# Reading an antibody interface on a Rhodococcus DUF2188 protein

The target, a DUF2188 domain-containing protein from Rhodococcus: MSRKAIHVVPSADGWAARRPNAQRSSGNASTQAEAMKIARRVLGNDGGGEMRIHRPNGQMRAADTIAPGNDPRKSKG

The starting antibody Fv: VH: EVQLVESGGNLVQPGGSLRLSCEVSGFTVSSYAMSWVRQAPGQGLEWLSIIYFYGDTSYAESVKDRFTISRPDSKNTLYLQMNSLRAEDTGTYFCARGLSEYNATMDVWGQGTTVTVSS VL: DIQMTQSPSSLSASVGDRVTITCQASQDIDDDLNWYQQKPGKAPKLLIYGASNLHTGVSSKFSGSGSGTHFTLTISSLQPEDIATYYCQQDNNRPFSFGGGTKVEIK

This is the structural model for those sequences.
């Protein structure tokens, strides 16, 4: 299972960060850029993974590899 | 094998309501983006609404707050609830399925159902 | 909203002619442009998506090109079965607007 991915997809008049097969989003935003920030934060906190960015028509625009976000010692906790 | 069949088009007075249905076969409606498009008599195509496979919706401004797209899980059917109908809503209404799970490009279309809004 | 201006609004050509239809977007839409064919009394049929990708099962006499704001659909050799109205549609941003259509007839 490739559970370490988040899709940045259209939602209402804005965007959402959604894990594959999730019933609810990891977060919503009015712009794609803000939804991407949510996706980076969530993936970073979950050991990193792939952020898959979609166009409004649903086609994949980009996929970014996100490094693990924080070592608890490095992140000042 | 993949089919979309619209129904529910009728003659209705201004201010009235209609519910259009799009029965699908050969696929599960919740696995694809689904869209509604209309065409006034003798006129071009107008995009109205989409429901993405994950359930989120979007609308054209001309129908926002009056029309509601939905796909109840139990019926394998797409709906368009149309309220506060106006003469300019007269036309043929098509439902369409996206190319794939994420790709909402309108691949398969129904034959359309006709709505007439007239006093 | 992104406005799509389609030219010409109608045309007549002879069987075997090469036909070109154009579509202009009011802003940059990358390659997020689709072409549809609609025969009288029928539902639209997807021909091309993403500006230049021929949809499965569509004749290779249809081709699309362009990016940004200017796009073309070409029919390499017009036949009677190609009598239809052709629409472009952008899906770069919601609402996913259509052009006004081009009615193609045989002389």
């Amino acid at each position: 299972m490739s559970r370490k991915a988040i899709h940045v997809v259209p939602s209402a008049d804005g965007w959402a960060a959604r894990r594959p097969n999730a019933q609810r989003s990891s977060g919503n935003a009015s712009t794609q850029a803000e939804a991407m920030k949510i996706a980076r934060r969530v993936l970073g906190n979950d050991g990193g993974g792939e952020m898959r960015i979609h166009r409004p028509n649903g086609q994949m625009r980009a996929a970014d590899t996100i490094a693990p976000g924080n070592d608890p010692r490095k992140s000042k906790g | 094998e993949v089919q979309l069949v619209e129904s529910g088009g009728n003659l209705v007075q201004p201010g009235g309501s209609l519910r259009l249905s799009c029965e699908v076969s050969g696929f599960t409606v919740s696995s694809y983006a689904m869209s509604w498009v209309r065409q006034a008599p003798g006129q071009g195509l107008e995009w109205l609404s989409i429901i993405y496979f994950y359930g989120d919706t979007s609308y054209a401004e001309s129908v926002k707050d009056r029309f509601t797209i939905s796909r109840p899980d139990s019926k394998n059917t797409l709906y368009l609830q149309m309220n506060s109908l106006r003469a300019e809503d007269t036309g043929t209404y098509f439902c369409a399925r996206g190319l794939s799970e994420y790709n909402a490009t309108m691949d398969v279309w129904g034959q359309g159902t006709t709505v007439t809004v007239s006093s | 909203d992104i406005q799509m201006t389609q030219s010409p609004s109608s045309l007549s050509a002879s069987v075997g002619d090469r036909v070109t239809i154009t579509c202009q977007a009011s802003q940059d839409i990358d390659d997020d442009l689709n072409w549809y064919q609609q025969k009288p009394g029928k539902a639209p049929k997807l021909l091309i998506y993403g500006a230049s990708n021929l949809h499965t099962g569509v004749s290779s006499k249809f081709s699309g090109s362009g990016s940004g704001t200017h796009f073309t659909l070409t029919i390499s050799s017009l036949q009677p079965e190609d009598i239809a109205t052709y629409y472009c549609q952008q899906d770069n941003n919601r609402p996913f607007s259509f052009g006004g259509g081009t009615k193609v007839e045989i002389k």

The site comprises strand residues H7, V9, P10, R18 and H54, and loops S11–G14 and R55–Q59. Antibody residues are marked HC (heavy chain) or LC (light chain) and numbered sequentially along each chain; unmarked residues are the target's. Nothing here was made or tested: structures and binding effects are all predictions. Each mutant is built on, and compared with, the incumbent, the best design so far.

## HC Y54->R + HC Y102->F

HC Y54, in CDR-H2, packs against V9 and R18 and hydrogen-bonds to the P10 backbone. HC Y102, in CDR-H3, rests on H7 and H54. The mutant ranks far lower, with no reliable pose. Arginine beside R18 may be repelled, though the lost hydroxyl at HC 102 could also matter.

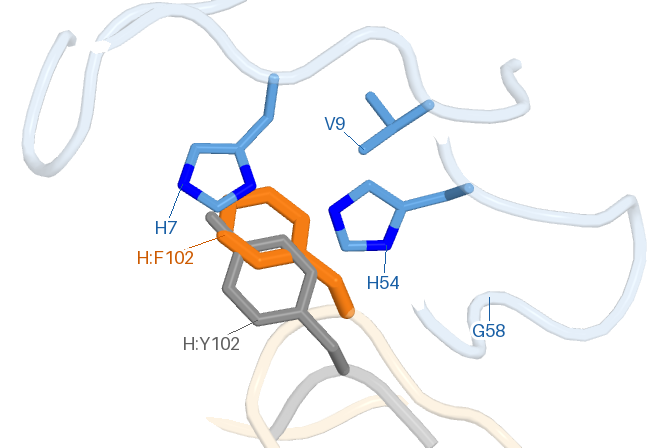
HC Y102->F near H7, V9 and H54, with the old side chain gray, the new one orange and target residues blue. These views use one predicted model apiece and draw its polar contacts as dashes; the text follows the consensus of the predictions, so the two can differ.

## LC D91->T

LC D91, in CDR-L3, lies against N57 and hydrogen-bonds to it through both side chain and backbone. The substitution is predicted to be damaging, and the placement becomes uncertain. Branched, neutral threonine probably cannot reproduce the carboxylate's hydrogen bonding.

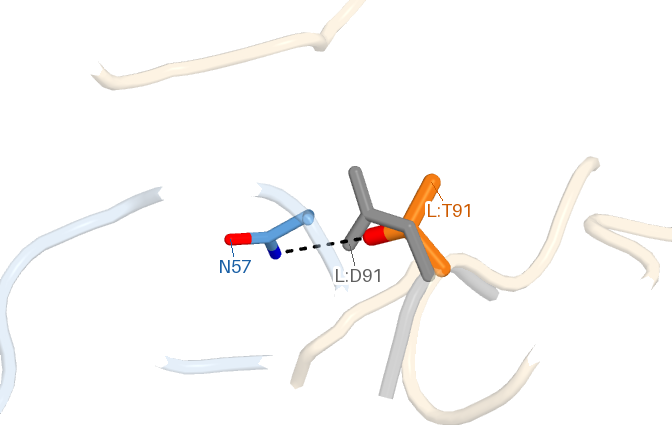
LC D91->T beside N57.

## LC F96->W

LC F96, also in CDR-L3, packs against P56. The calculation favors tryptophan, and this mutant becomes the incumbent. The larger ring keeps P56 and reaches N57, plausibly covering more of the loop, although HC N103 loses its packing on Q59.

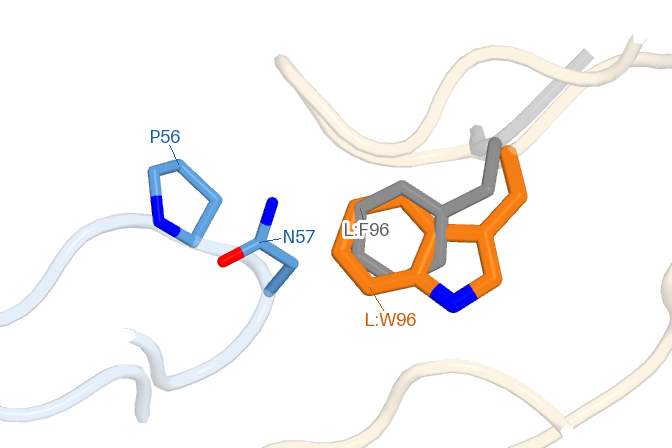
LC F96->W with P56 and N57.

## HC N103->Y + LC S52->D

HC N103, in CDR-H3, now only grazes N57, G58 and Q59; LC S52, in CDR-L2, has no lasting contact. The pair outperforms the incumbent in silico and is carried forward. HC Y103 packs on N57 and Q59, while LC D52 stays off the target. Elsewhere, LC D30 gains a salt bridge to R55 and HC S58 packs on A12. The ring's added surface is a plausible cause, but neither substitution is tried alone.

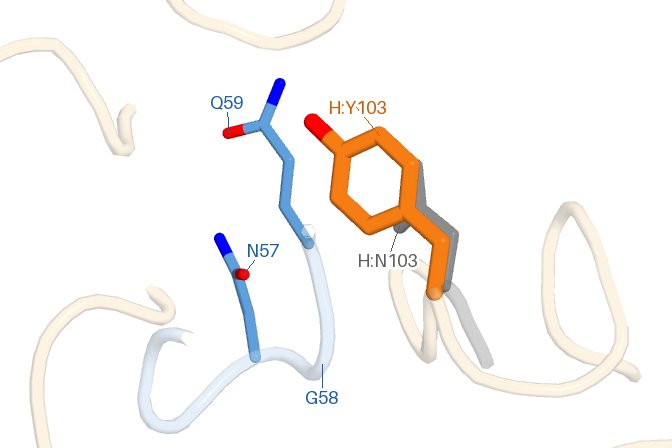
HC N103->Y along N57, G58 and Q59.

## HC Y54->L + LC D31->G

HC Y54 spans V9, P10 and R18, and LC D31, in CDR-L1, forms a salt bridge with R55. This combination ranks lower. Leucine retains only R18, glycine hardly reaches R55, and HC D56 loses its bridge to R18. Weaker pairing with either arginine could contribute, as could the lost hold on V9 and P10.

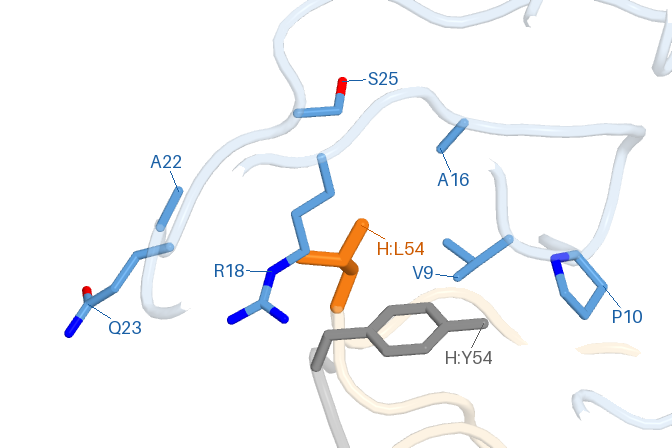
HC Y54->L near V9, P10 and R18.

## HC Y54->V + LC D32->N

The substitutions replace the tyrosine over V9 and R18 and a CDR-L1 aspartate that salt-bridges R55 and hydrogen-bonds to N57. The calculation strongly disfavors them and finds no dependable pose. Valine presumably lacks the ring's reach, while asparagine keeps aspartate's shape without its charge.

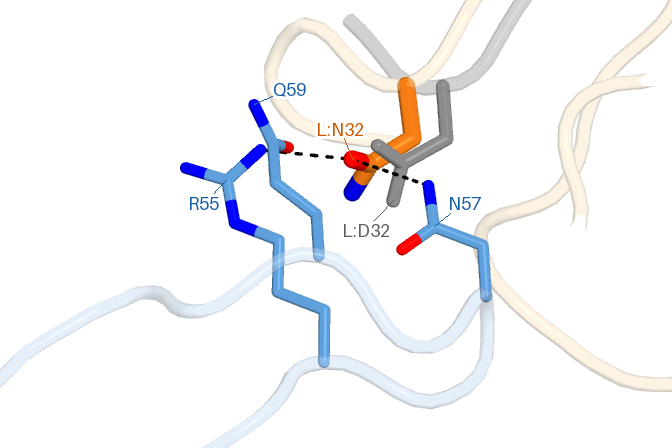
LC D32->N with R55, N57 and Q59.

## HC D56->N + HC S58->G

In CDR-H2, HC D56 packs on and hydrogen-bonds to S11 and salt-bridges R18. HC S58 touches A12 and bonds to its backbone. The mutant underperforms in silico. Asparagine keeps only the S11 packing, and glycine makes no stable contact. The backbone bond between HC T57 and A12 also goes, as does the bridge from framework residue HC K64 to D13, suggesting a looser hold on this loop.

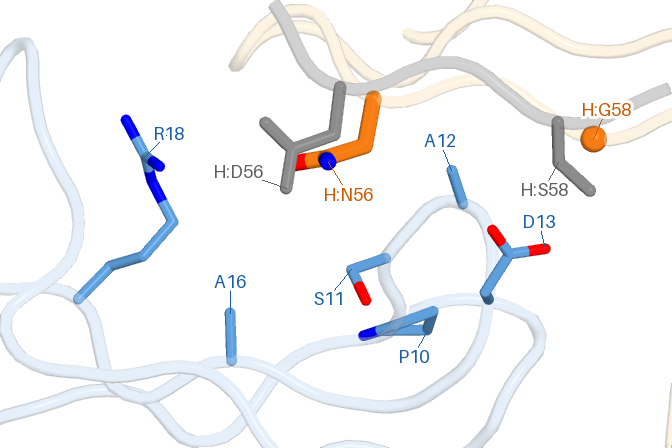
HC D56->N + HC S58->G near S11, A12, D13 and R18.

## LC R94->A

LC R94, in CDR-L3, packs on P10 and D13 and hydrogen-bonds to the backbone of A12 and G14. Alanine is predicted to be damaging. It loses touch with the target, and HC T57 and HC S58 also release A12. Arginine's length and hydrogen-bond donors likely help secure the loop's exposed carbonyls.

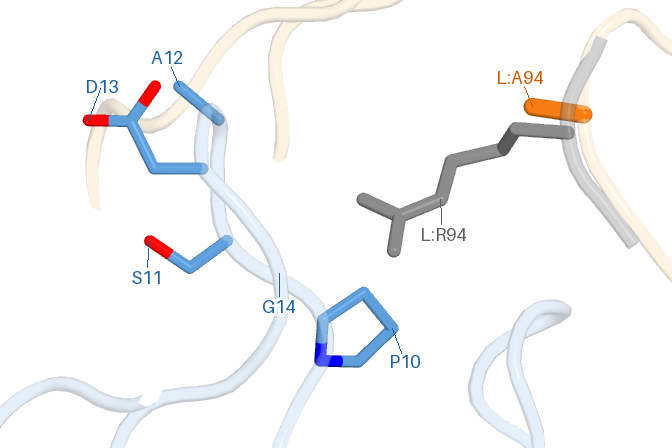
LC R94->A beside P10 through G14.

## HC Y54->F + HC S58->F

HC Y54 bonds to the P10 backbone while packing on V9 and R18; HC S58 bonds to the A12 backbone. With both replaced, the design ranks far lower. HC F54 packs on V9 and P10, and HC F58 on S11 and A12, but both hydrogen bonds vanish, along with the bridge from HC K64 to D13. Packing apparently cannot replace these polar contacts, though bulk at HC 58 may also be responsible.

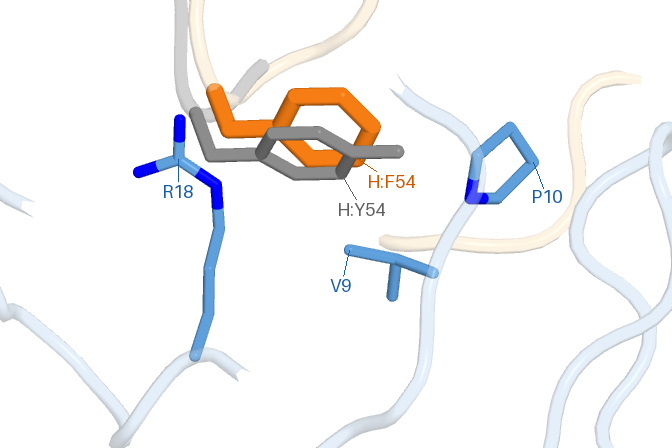
HC Y54->F with V9, P10 and R18.

## HC Y54->R + HC A104->G

HC Y54 covers the strand residues, while HC A104, in CDR-H3, makes a backbone-to-backbone hydrogen bond with N57. The pair is predicted to be severely damaging and yields no trustworthy pose. Both mutants with arginine here fare very poorly, consistent with repulsion from R18, although glycine may also loosen CDR-H3.

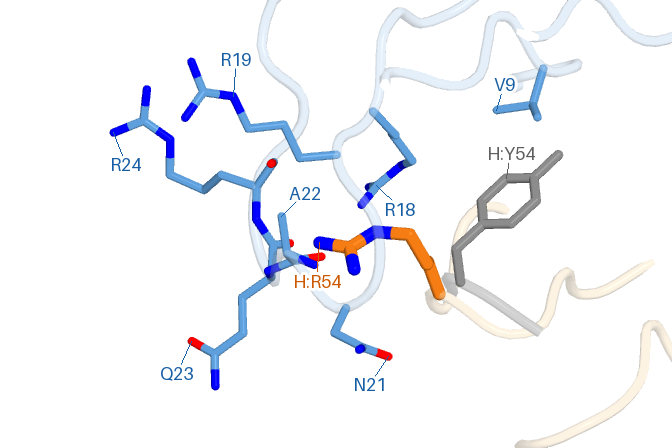
HC Y54->R laid onto the earlier design's pose, near V9, R18 and R19.

## LC D32->Y

LC D32 bridges to R55 and hydrogen-bonds to N57. Tyrosine is disfavored by the calculation. It hydrogen-bonds to R55 and packs on R55 and P56, but gives up the charge pair and the N57 bond. LC D30 also loses R55, and LC W96 loses P56. This single substitution suggests that a compact acid suits the position better than added surface.

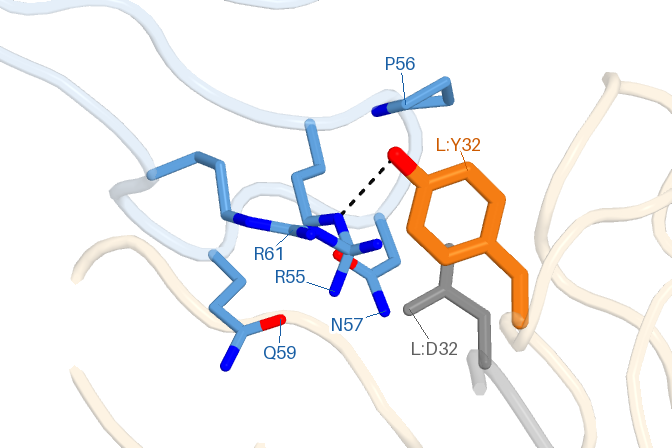
LC D32->Y among R55, P56 and N57.

## HC D56->Y + LC D31->Y

HC D56 engages S11 and R18, and LC D31 pairs with R55. The double mutant underperforms badly in silico, and its pose is unresolved. Each substitution removes an arginine's acidic partner and adds bulk, so lost attraction and crowding are both possible causes.

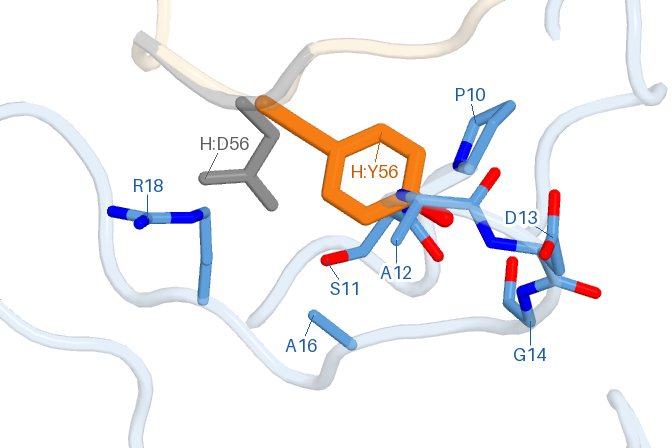
HC D56->Y laid onto the earlier design's pose, near S11, A12 and R18.

## HC A104->S + HC D107->A

HC A104 bonds to N57 through its backbone; HC D107, further along CDR-H3, has no persistent target contact. The pair is predicted to be advantageous and becomes the incumbent. Serine keeps the backbone bond and adds a side-chain bond to the N57 backbone, and LC D91 regains its backbone bond to N57. HC T57 and HC S58 let go of A12. A better grip on N57 may explain the gain, but HC A107, though still off the target, could act indirectly.

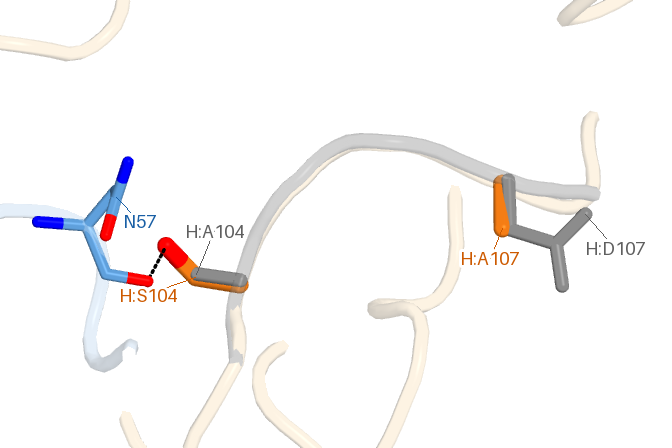
HC A104->S + HC D107->A, with N57.

## LC N92->V

LC N92, in CDR-L3, only brushes P56. The mutant ranks lower. Valine makes equally little contact, so the direct interactions offer no explanation. Neighboring LC D91 loses its backbone bond to N57, which may indicate altered loop geometry.

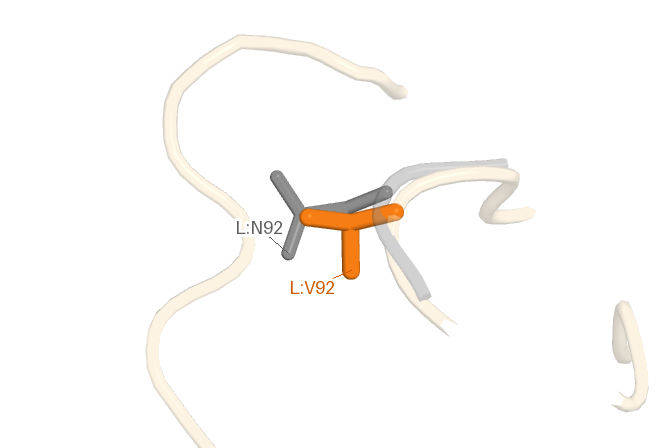
LC N92->V, with no target residue close enough to draw.

## HC Y102->W + LC D32->G

HC Y102 packs on H7, V9 and H54, while LC D32 holds R55 and N57. The calculation disfavors the combination. Tryptophan keeps the same partners, whereas glycine scarcely meets R55, and a new hydrogen bond from LC N92 to R55 does not compensate. The missing acid is the likelier cause, in line with the other LC D32 mutants, but tryptophan's own effect is unknown.

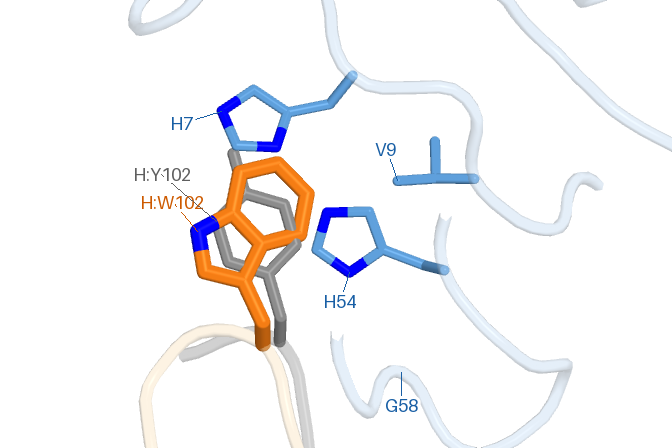
HC Y102->W against H7, V9 and H54.

## HC Y103->G + LC D91->L

HC Y103 packs on N57 and Q59, and LC D91 hydrogen-bonds to N57. This mutant ranks far below the incumbent, and no credible pose emerges. N57 presumably loses both its aromatic cover and a polar partner, since leucine's side chain cannot hydrogen-bond.

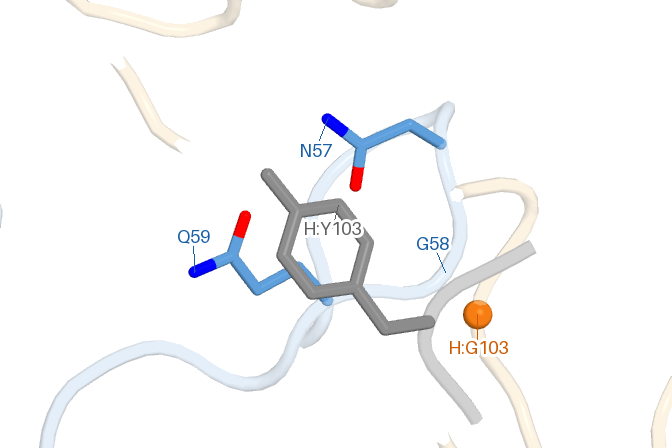
HC Y103->G near N57, G58 and Q59.

## HC T105->L

HC T105, in CDR-H3, makes only glancing contact with N57. Leucine is predicted to be tolerated, ranking about level, and the incumbent stays. Its contact is just as faint, which probably explains the indifference. HC T57 and HC S58 recover their A12 contacts without evident benefit.

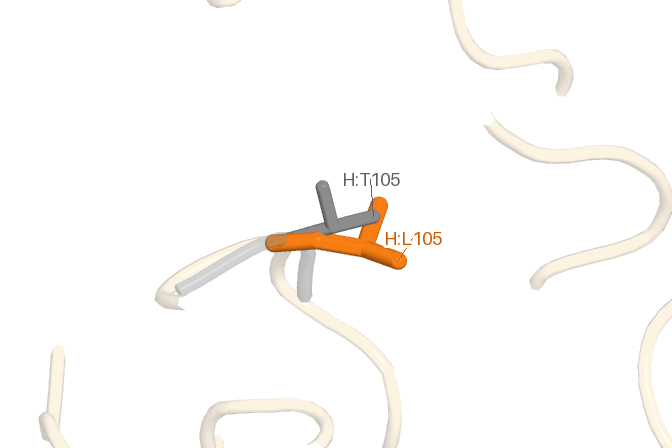
HC T105->L, with no target residue near enough to show.

## The final design

The best design carries LC F96->W, HC N103->Y + LC S52->D, and HC A104->S + HC D107->A. It ranks far higher than the start in silico, with a confidently predicted interface.

Its sequences: VH: EVQLVESGGNLVQPGGSLRLSCEVSGFTVSSYAMSWVRQAPGQGLEWLSIIYFYGDTSYAESVKDRFTISRPDSKNTLYLQMNSLRAEDTGTYFCARGLSEYYSTMAVWGQGTTVTVSS VL: DIQMTQSPSSLSASVGDRVTITCQASQDIDDDLNWYQQKPGKAPKLLIYGADNLHTGVSSKFSGSGSGTHFTLTISSLQPEDIATYYCQQDNNRPWSFGGGTKVEIK

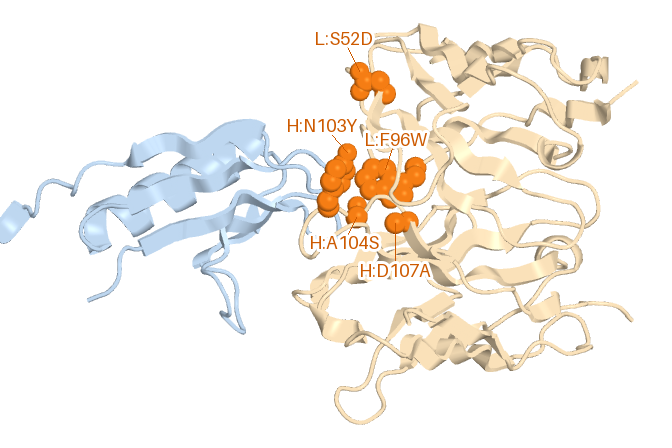
The final complex, with the target pale blue, the binder pale orange and side chains that differ from the start as orange spheres.

## What the predictions favor

The predictions favor surrounding the R55–Q59 loop, especially N57. Aspartate at LC 91 and serine at HC 104 supply hydrogen bonds, while tryptophan at LC 96 and tyrosine at HC 103 supply broad packing surfaces. Aspartates at LC 30, LC 31 and LC 32 meet the charge of R55.

On the strands, the favored design keeps tyrosines at HC 52, HC 54 and HC 102, with aspartate at HC 56 opposite R18. HC 54 appears to need both ring and hydroxyl, although all its replacements come paired with other substitutions. The S11–G14 loop is served by arginine at LC 94, bonding to its backbone, and lysine at HC 64, pairing with D13.

The calculations argue against removing the acids facing R18, R55 and N57, placing positive charge beside R18, shortening LC R94, or trading hydrogen bonds for hydrophobic bulk. Light contact is no guarantee of freedom: HC 105 accepts leucine, but valine at LC 92 is disfavored.